Interviewer: The target is a DUF1699 family protein from Archaea, and the binder is a small protein made of helices. The sequences are:

Target: MKIRVVSSKDEIMLLSSDERIVHLAFRPSDKDIFSLIKTCPGIKAIHVPCSYEKTISRSIRMFLNMQNIALLEGDVWGHRKDINEYYEIKKSFIDRINELKNEGNNEKEIFKKMKKETRLSQDLINYIIDS
Starting binder: SEENVREVKSMTKEEMVETLRDLVGMKIYLPNPEAIEKIEELEELVIENARKRGGEYERVVKKGRELIKEYRQ

This is the structural model for those sequences.
Amino acid sequence: MKIRVVSSKDEIMLLSSDERIVHLAFRPSDKDIFSLIKTCPGIKAIHVPCSYEKTISRSIRMFLNMQNIALLEGDVWGHRKDINEYYEIKKSFIDRINELKNEGNNEKEIFKKMKKETRLSQDLINYIIDS
Amino acid sequence: SEENVREVKSMTKEEMVETLRDLVGMKIYLPNPEAIEKIEELEELVIENARKRGGEYERVVKKGRELIKEYRQ
């Protein structure tokens, strides 16, 4: 699984229409969120740092919910955009999450175990569990 | 959606008016009719909840409809 990292509102217009999960490494306005959805009509999740997530309005949250777009909070720790525009989640981590799920672990238990091996956000892990 | 229904049920009169004002204002930025339709569904969700509550919440219904009418002009 890979997440497109976006560093500015100007970059939104350059995105491939096929992007499904985007991380916003800047504070988005309402207009930025609409531009993102227009550019990427198949978008399934928007991942934002915690401090920026707190500033997203109630109205935008309700709109994203109506569009079945997940709003996820977390950082893309260790990502180098100058090397790769994508934050890549190794298949081994996806397989490990699914293995723990199949063993009957709940979301809290899976997060505790996964944070020993990765710095994935809790919201991102929960998104993977539900997919 | 159930999350949006729960969110609306938790709102005060002032929060409902603020939300309706925000929703109407967002339509200025929306690029297409399908996105506008989704906003209008949310407007109706808030207005219908206010109507069902009755009493003081009729002010929310009246104000909400005024805001929507002003946008369409």

Designer: The structures are computed models, and every shift in binding discussed here is likewise a prediction, not a laboratory measurement.

Interviewer: Start with Ser1Glu, at the binder's first residue. Would you keep this design or drop it?

Designer: Drop it; predicted binding suffers, and the starting design remains the incumbent. Ser1 hydrogen-bonds to the target's Asn65. Glu1 still reaches Asn65, but through its backbone, so the longer, charged side chain probably adds nothing useful there.

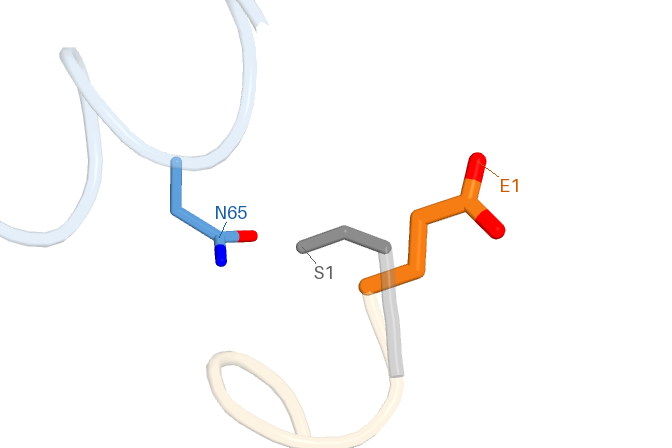
Close-up of Ser1Glu with the target's Asn65; the old side chain is gray, the new one orange and the target's residues blue. The close-ups each come from a single predicted structure, whose polar contacts are dashed; only those that persist from model to model count as bonds in the text.

Interviewer: Next is Asn4His/Val8Trp/Met11Asp, two changes in helix 1 and one in the loop after it. Is this design predicted to strengthen or weaken binding?

Designer: Predicted to weaken it, by a lot, so none of the three is kept. In the incumbent, Asn4 hydrogen-bonds to the target's Asn65 and to the backbone of Met62, Val8 only grazes Met62, and Met11 lies against Arg58 and Met62. The new model has no dependable placement, so its contacts can't be read. Putting a charged Asp where oily Met11 met Met62 may be one cost, but the three changes can't be separated.

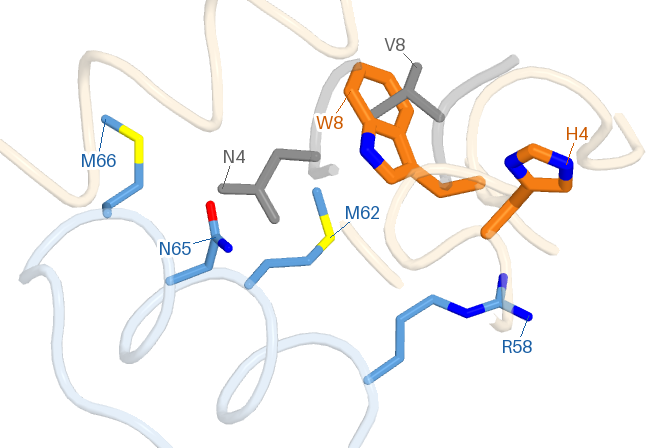
Close-up of Asn4His and Val8Trp, laid onto the earlier design's pose, with the target's Arg58, Met62, Asn65 and Met66.

Interviewer: Now Glu41Pro, in helix 3. In your view, is it a gain or a loss for binding?

Designer: Seemingly a heavy loss in the prediction; the incumbent stands. Glu41 rests against the target's Met66, and Pro41 makes no lasting contact. Proline fits poorly inside a helix, so the change probably disturbs helix 3 as well as losing that touch.

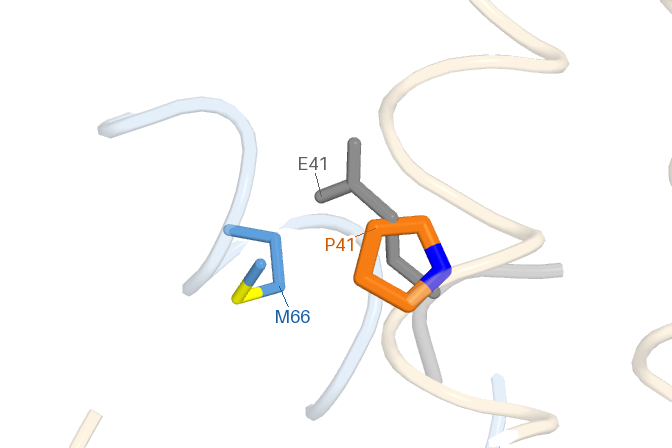
Close-up of Glu41Pro with the target's Met66.

Interviewer: Does the binder bind better with Leu23Met/Tyr29Trp/Lys38Ile, two changes in helix 2 and one in helix 3?

Designer: No, far worse by prediction, and the incumbent is unchanged. There, Leu23 packs against the target's Ser59, Tyr29 covers Lys31 and Phe34, and Lys38 sits loosely near Phe63, Met66 and Gln67. The variant's position on the target is too uncertain to show what replaces those contacts, and nothing singles out one change as the cause.

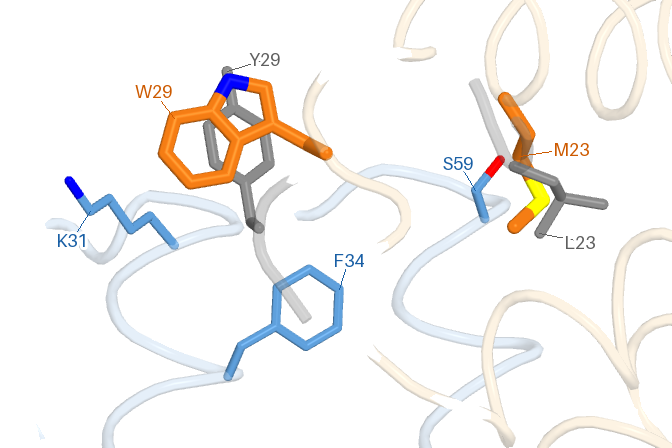
Close-up of Leu23Met and Tyr29Trp, laid onto the earlier design's pose, with the target's Lys31, Phe34 and Ser59.

Interviewer: Take Thr12Asn/Val17Ile/Arg51Glu, spread over a loop, helix 2 and helix 3. Keep or drop?

Designer: Either way; predicted binding hardly shifts, and the incumbent carries on without them. None of these positions holds a steady contact with the target before or after. That distance probably explains why even a reversed charge at position 51 matters so little.

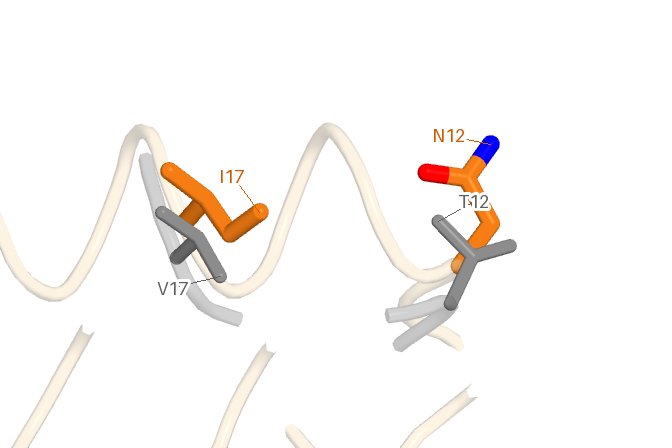
Close-up of Thr12Asn and Val17Ile, with no target residue close enough to be drawn.

Interviewer: Then Ala35Val, in helix 3. Is it predicted to strengthen or weaken binding?

Designer: Predicted to strengthen it, so Val35 joins the incumbent. Ala35 hardly meets the target's Phe63, while Val35 packs against it. The larger oily side chain probably covers that aromatic ring better. Nearby, Ser10 gains a hydrogen bond to Arg58 and Val8 settles on Met62, though Glu41 loses its contact with Met66.

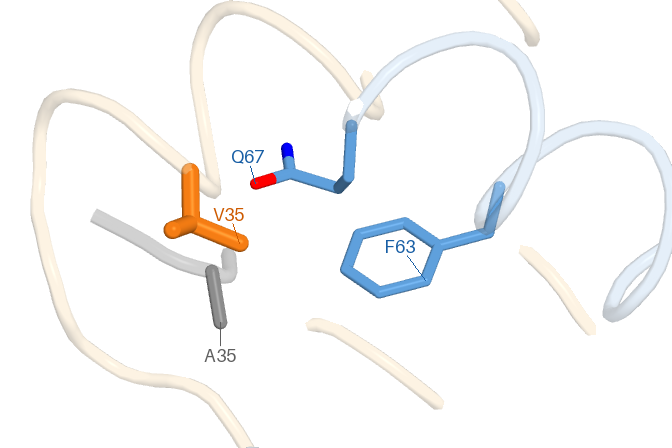
Close-up of Ala35Val with the target's Phe63 and Gln67.

Interviewer: With Val35 in place, Leu23Phe comes up in helix 2. A gain or a loss, in your view?

Designer: Seemingly neither; the prediction is a wash, and Leu23 stays in the incumbent. Leu23 packs on the target's Ser59, and Phe23 does too while also reaching Met62. The bulkier ring finds an extra oily neighbor, yet the contacts don't show why that brings no benefit.

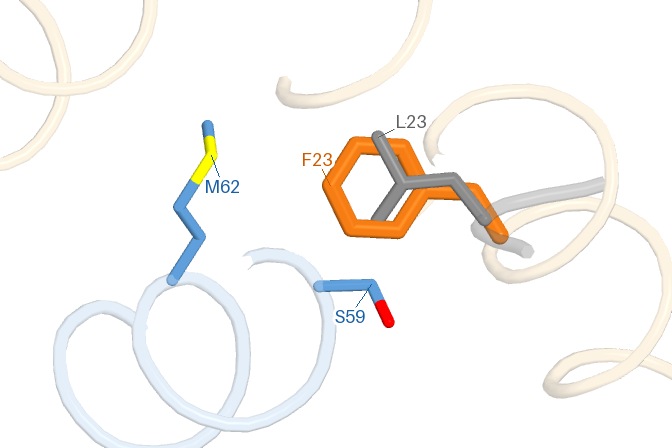
Close-up of Leu23Phe with the target's Ser59 and Met62.

Interviewer: Does the binder bind better with Glu3Leu/Asp22Ile/Leu42Ile, one change in each helix?

Designer: No, much worse by prediction; the incumbent holds. Its Glu3 lies against the target's Asn65, Asp22 hydrogen-bonds to Ser59 despite sitting near the like-charged Asp30, and Leu42 packs on Met62 and Met66. No trustworthy placement emerges for the variant. Oily side chains at 3 and 22 would give up polar partners, which may contribute, but blame can't be divided among the three.

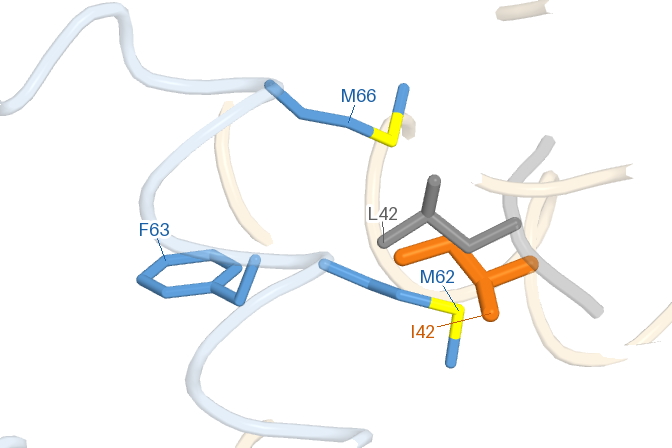
Close-up of Leu42Ile with the target's Met62, Phe63 and Met66.

Interviewer: Would you keep Tyr29Trp/Leu30Glu/Ile39Met, which covers the end of helix 2, the next loop and helix 3?

Designer: Drop it; predicted binding suffers badly, and the incumbent stays. Tyr29 hydrogen-bonds to the target's Lys31 and packs on it and Phe34, Leu30 touches Phe34 and Phe63, and Ile39 covers Phe63. The model can't place the variant reliably. Glu30 would put a charge among aromatic rings, a plausible part of the trouble, though not one tested by itself.

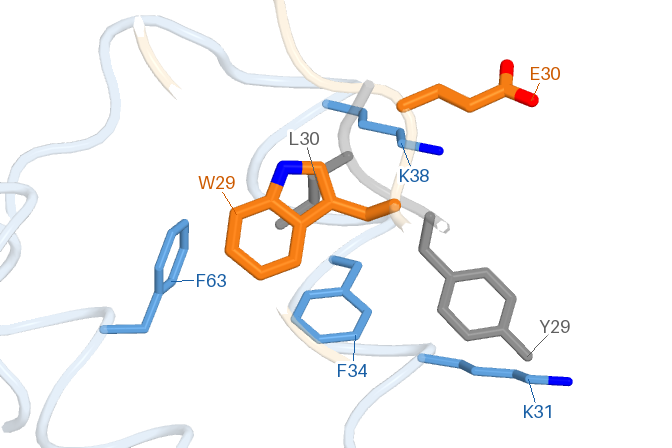
Close-up of Tyr29Trp and Leu30Glu, laid onto the earlier design's pose, with the target's Lys31, Phe34, Lys38 and Phe63.

Interviewer: Glu7Arg reverses a charge in helix 1. Is binding predicted to strengthen or weaken?

Designer: Neither; predicted binding stays about the same, so Glu7 remains in the incumbent. Glu7 forms a salt bridge with the target's Arg58 and touches Met62. Arg7 can't keep that salt bridge, but it packs along Arg58, Arg61 and Met62. The broader packing may offset the lost charge pairing.

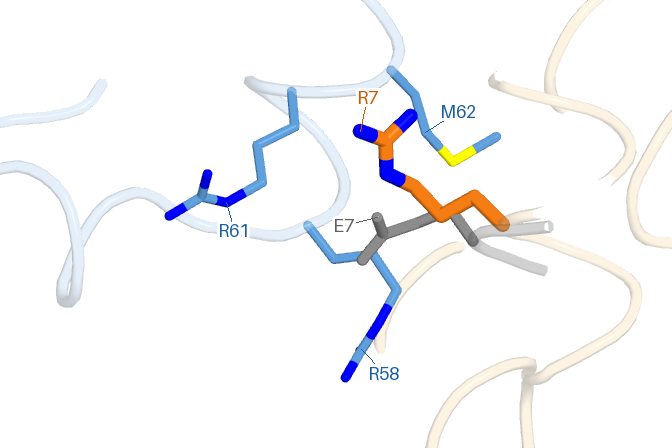
Close-up of Glu7Arg with the target's Arg58, Arg61 and Met62.

Interviewer: And Glu15His/Leu23Glu/Ile39Val, with two changes in helix 2 and one in helix 3: gain or loss?

Designer: Seemingly a severe loss in the prediction, leaving the incumbent as it was. Glu15 forms a salt bridge with the target's Arg58, Leu23 packs on Ser59 and Ile39 on Phe63. The variant has no clear resting place in the model. Losing the acid at 15 may hurt, but that can't be untangled from the other two changes.

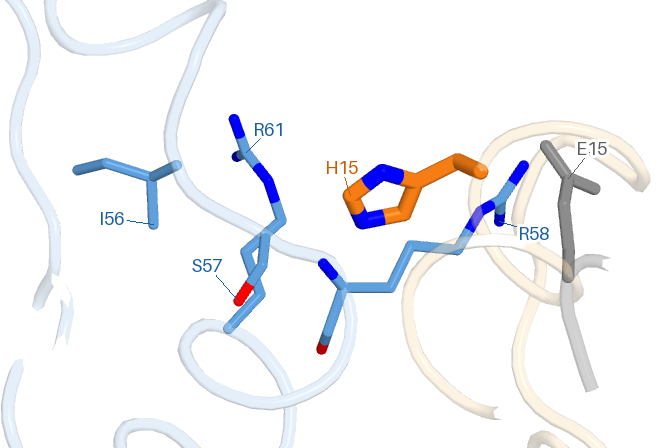
Close-up of Glu15His, laid onto the earlier design's pose, with the target's Ile56, Ser57, Arg58 and Arg61.

Interviewer: Here is Ile39Val by itself, in helix 3. Does the binder bind better with it?

Designer: No, far worse by prediction, and Ile39 stays in the incumbent. Both side chains pack on the target's Phe63. Elsewhere, Ser10 and the backbone of Glu7 lose hydrogen bonds to Arg58, while Met11 picks up Met62. Those shifts don't clearly explain so large a drop from such a small trim.

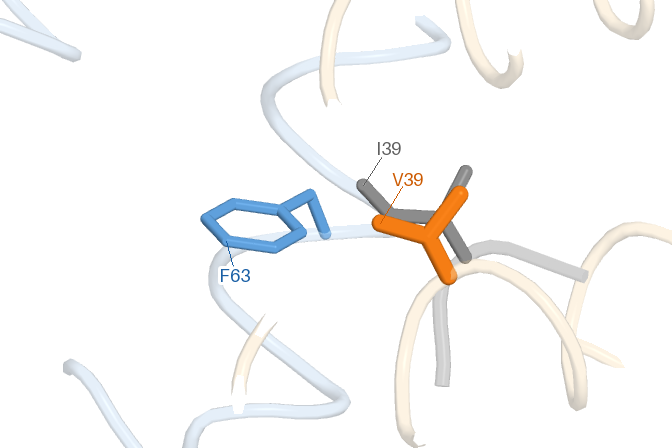
Close-up of Ile39Val with the target's Phe63.

Interviewer: Would you keep Thr19Phe/Asp22Glu/Leu23Met, all in helix 2?

Designer: Drop it; predicted binding suffers, and the incumbent continues. Thr19 packs on the target's Ser59, and Phe19 adds Met62. Glu22 keeps Asp22's hydrogen bond to Ser59 but not its packing, and Met23 still touches Ser59, as Leu23 does. Hydrogen bonds to Arg58 from Ser10 and Glu7's backbone disappear, which may outweigh the gain at 19. Which change drives this is unclear.

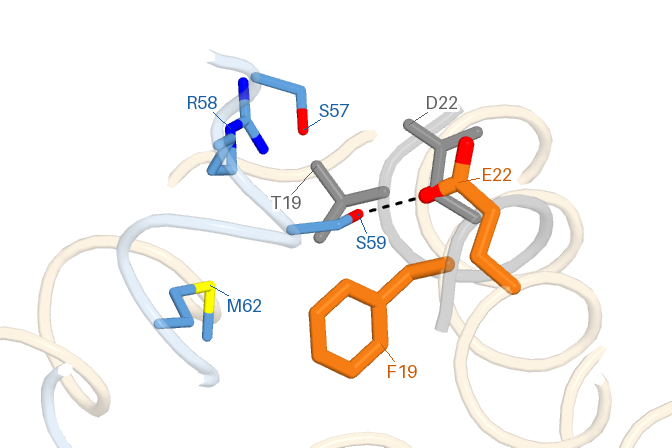
Close-up of Thr19Phe and Asp22Glu with the target's Ser57, Arg58, Ser59 and Met62.

Interviewer: Now Asp22Gly/Met26Ile/Leu30Phe, in helix 2 and the loop beyond. Stronger or weaker?

Designer: Predicted to be stronger, and all three enter the incumbent. Gly22 gives up Asp22's hydrogen bond to the target's Ser59 but removes a negative charge near Asp30. Ile26 keeps Met26's contacts with Phe34, Ser59 and Phe63, losing Ile60. Phe30 extends Leu30's contacts with Phe34 and Phe63 to Ile37 and Lys38. That wider aromatic contact probably helps, though the three arrive together and share the credit.

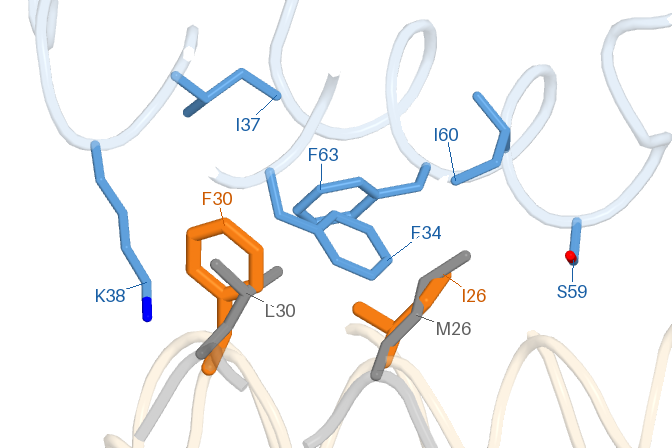
Close-up of Met26Ile and Leu30Phe with the target's Phe34, Ile37, Lys38, Ser59, Ile60 and Phe63.

Interviewer: On that new incumbent, Val8Ile/Glu15Asp/Leu42Val makes one modest swap per helix. Gain or loss?

Designer: Seemingly neither; predicted binding is about level, so the incumbent is kept. Ile8 still packs on the target's Met62, Asp15 keeps the salt bridge with Arg58, and Val42 still meets Met62 and Met66. Each swap preserves the chemical character of its position, which probably explains the small effect.

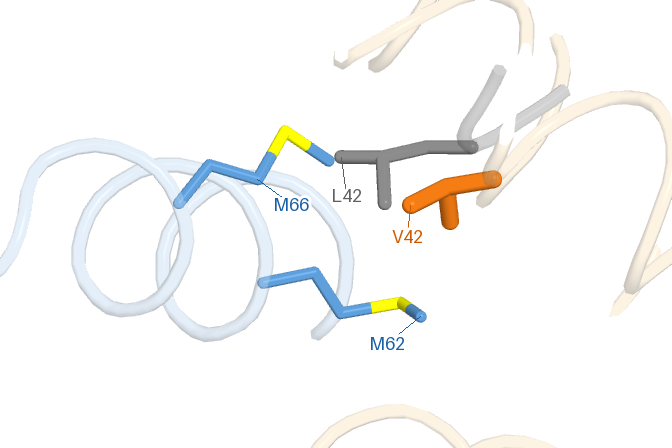
Close-up of Leu42Val with the target's Met62 and Met66.

Interviewer: Does the binder bind better with Gly22Asn/Phe30Asp/Ile39Tyr, in helix 2, the loop and helix 3?

Designer: No, far worse by prediction; the incumbent keeps its place. Its Gly22 only skims the target's Ser59, Phe30 spans Phe34, Ile37, Lys38 and Phe63, and Ile39 packs on Phe63 and Met66. The variant's pose is unreliable. Replacing Phe30 with a charged Asp likely sacrifices oily contact, but the other changes may matter too.

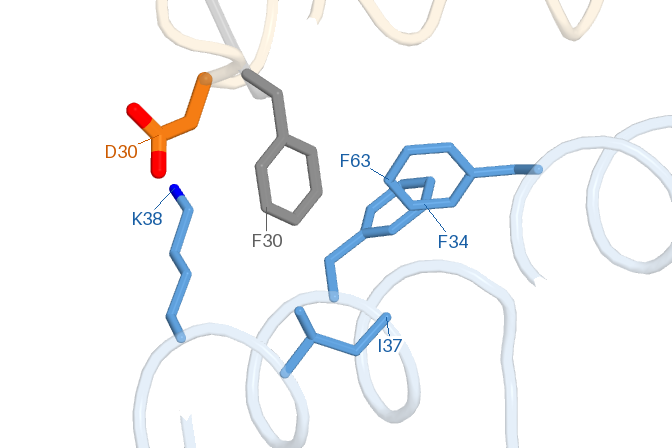
Close-up of Phe30Asp, laid onto the earlier design's pose, with the target's Phe34, Ile37, Lys38 and Phe63.

Interviewer: Glu7Arg and Ile39Val return alongside a new change: Glu7Arg/Gly25Val/Ile39Val. Keep or drop?

Designer: Keep it; predicted binding improves, and all three join the incumbent. Arg7 trades Glu7's salt bridge with the target's Arg58 for packing on Arg61. Gly25 touches nothing, whereas Val25 packs on Phe34. Val39 keeps Phe63 but loses Met66, while Val35 regains Phe63. The added oily contact at 25 may help, but it isn't tested alone. Ile39Val did badly on an earlier incumbent, so its effect seems to depend on its surroundings.

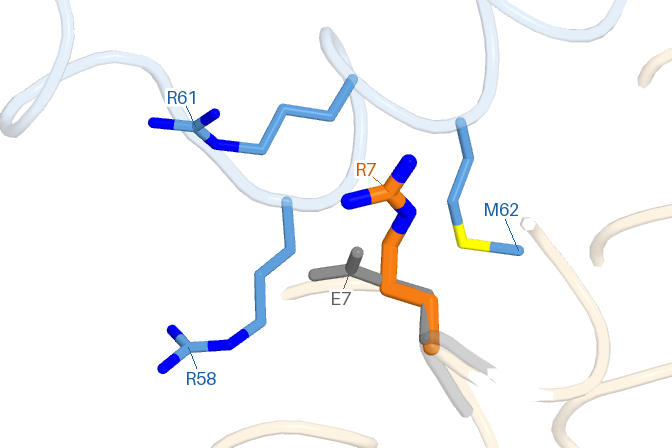
Close-up of Glu7Arg with the target's Arg58, Arg61 and Met62.

Interviewer: Ile26Leu, in helix 2, only rearranges the side chain's branching. Stronger or weaker?

Designer: Predicted to be weaker, so Ile26 stays in the incumbent. Both residues pack on the target's Phe34, Ser59 and Phe63, so the list of contacts doesn't explain the loss. Size and oiliness barely differ, which leaves side-chain shape as a possible reason.

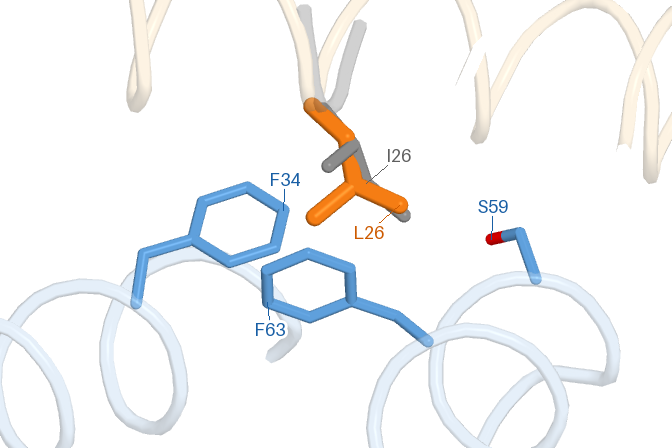
Close-up of Ile26Leu with the target's Phe34, Ser59 and Phe63.

Interviewer: And Gly22His/Phe30Gln/Lys38Leu, in helix 2, the loop and helix 3: a gain or a loss?

Designer: Seemingly a large loss in the prediction, and the incumbent is untouched. Gly22 lightly brushes the target's Ser59, Phe30 covers Phe34, Ile37, Lys38 and Phe63, and Lys38 of the binder packs on Met66. The variant can't be positioned with confidence. Polar Gln30 probably suits the oily surroundings less well than Phe30, though it isn't isolated here.

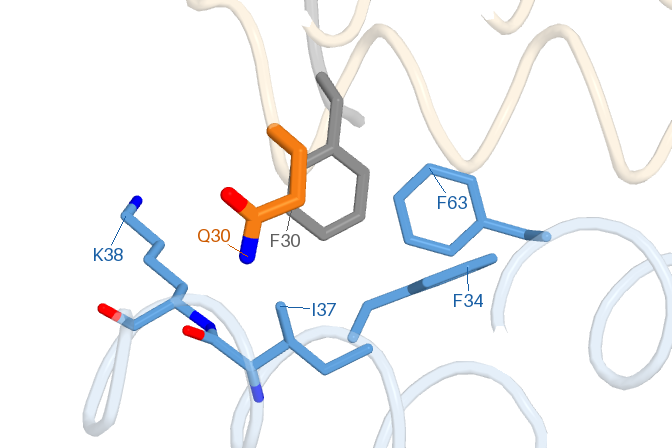
Close-up of Phe30Gln with the target's Phe34, Ile37, Lys38 and Phe63.

Interviewer: Which design stands at the end?

Designer: The one carrying Ala35Val, Asp22Gly/Met26Ile/Leu30Phe and Glu7Arg/Gly25Val/Ile39Val. It is predicted to bind far better than the starting design.

Final binder: SEENVRRVKSMTKEEMVETLRGLVVIKIYFPNPEVIEKVEELEELVIENARKRGGEYERVVKKGRELIKEYRQ

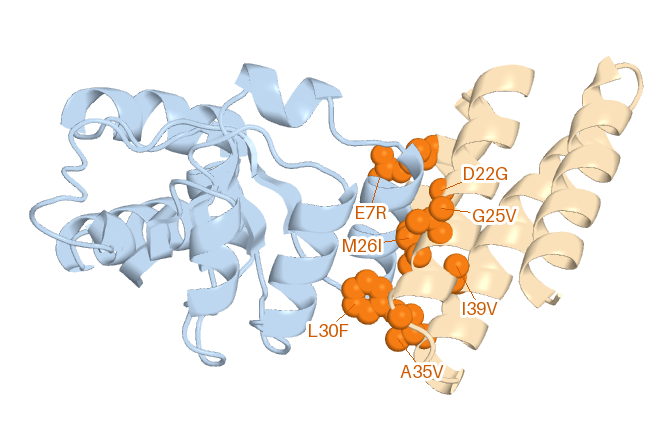
The whole final complex, with the target pale blue, the binder pale orange and the side chains that differ from the start as orange spheres.

Interviewer: So what does this target want from a binder?

Designer: The predictions favor an oily patch over the target's Phe34, Met62, Phe63 and Met66, carried by binder positions 25, 26, 30, 35, 39 and 42. Val at 35 beats Ala, and Ile at 26 beats Leu; both are tested alone. Phe at 30 looks favorable, and every design with Glu, Asp or Gln there fares far worse, though always with other changes present. Val at 39 needs the right surroundings.

Around that patch, polar partners matter. Ser1 is favored over Glu for meeting Asn65, and Asn4 serves both Asn65 and Met62's backbone. An acid at 15 suits Arg58, with Glu or Asp seemingly acceptable. Position 7 tolerates either charge. Gly22 avoids a negative charge near Asp30, but its own benefit is unproven.

Avoid proline at 41, and be wary of polar or charged side chains within the oily patch. Keeping a contact is no guarantee either: Ile26Leu and Ile39Val both keep Phe63 and still lose predicted binding when tried alone.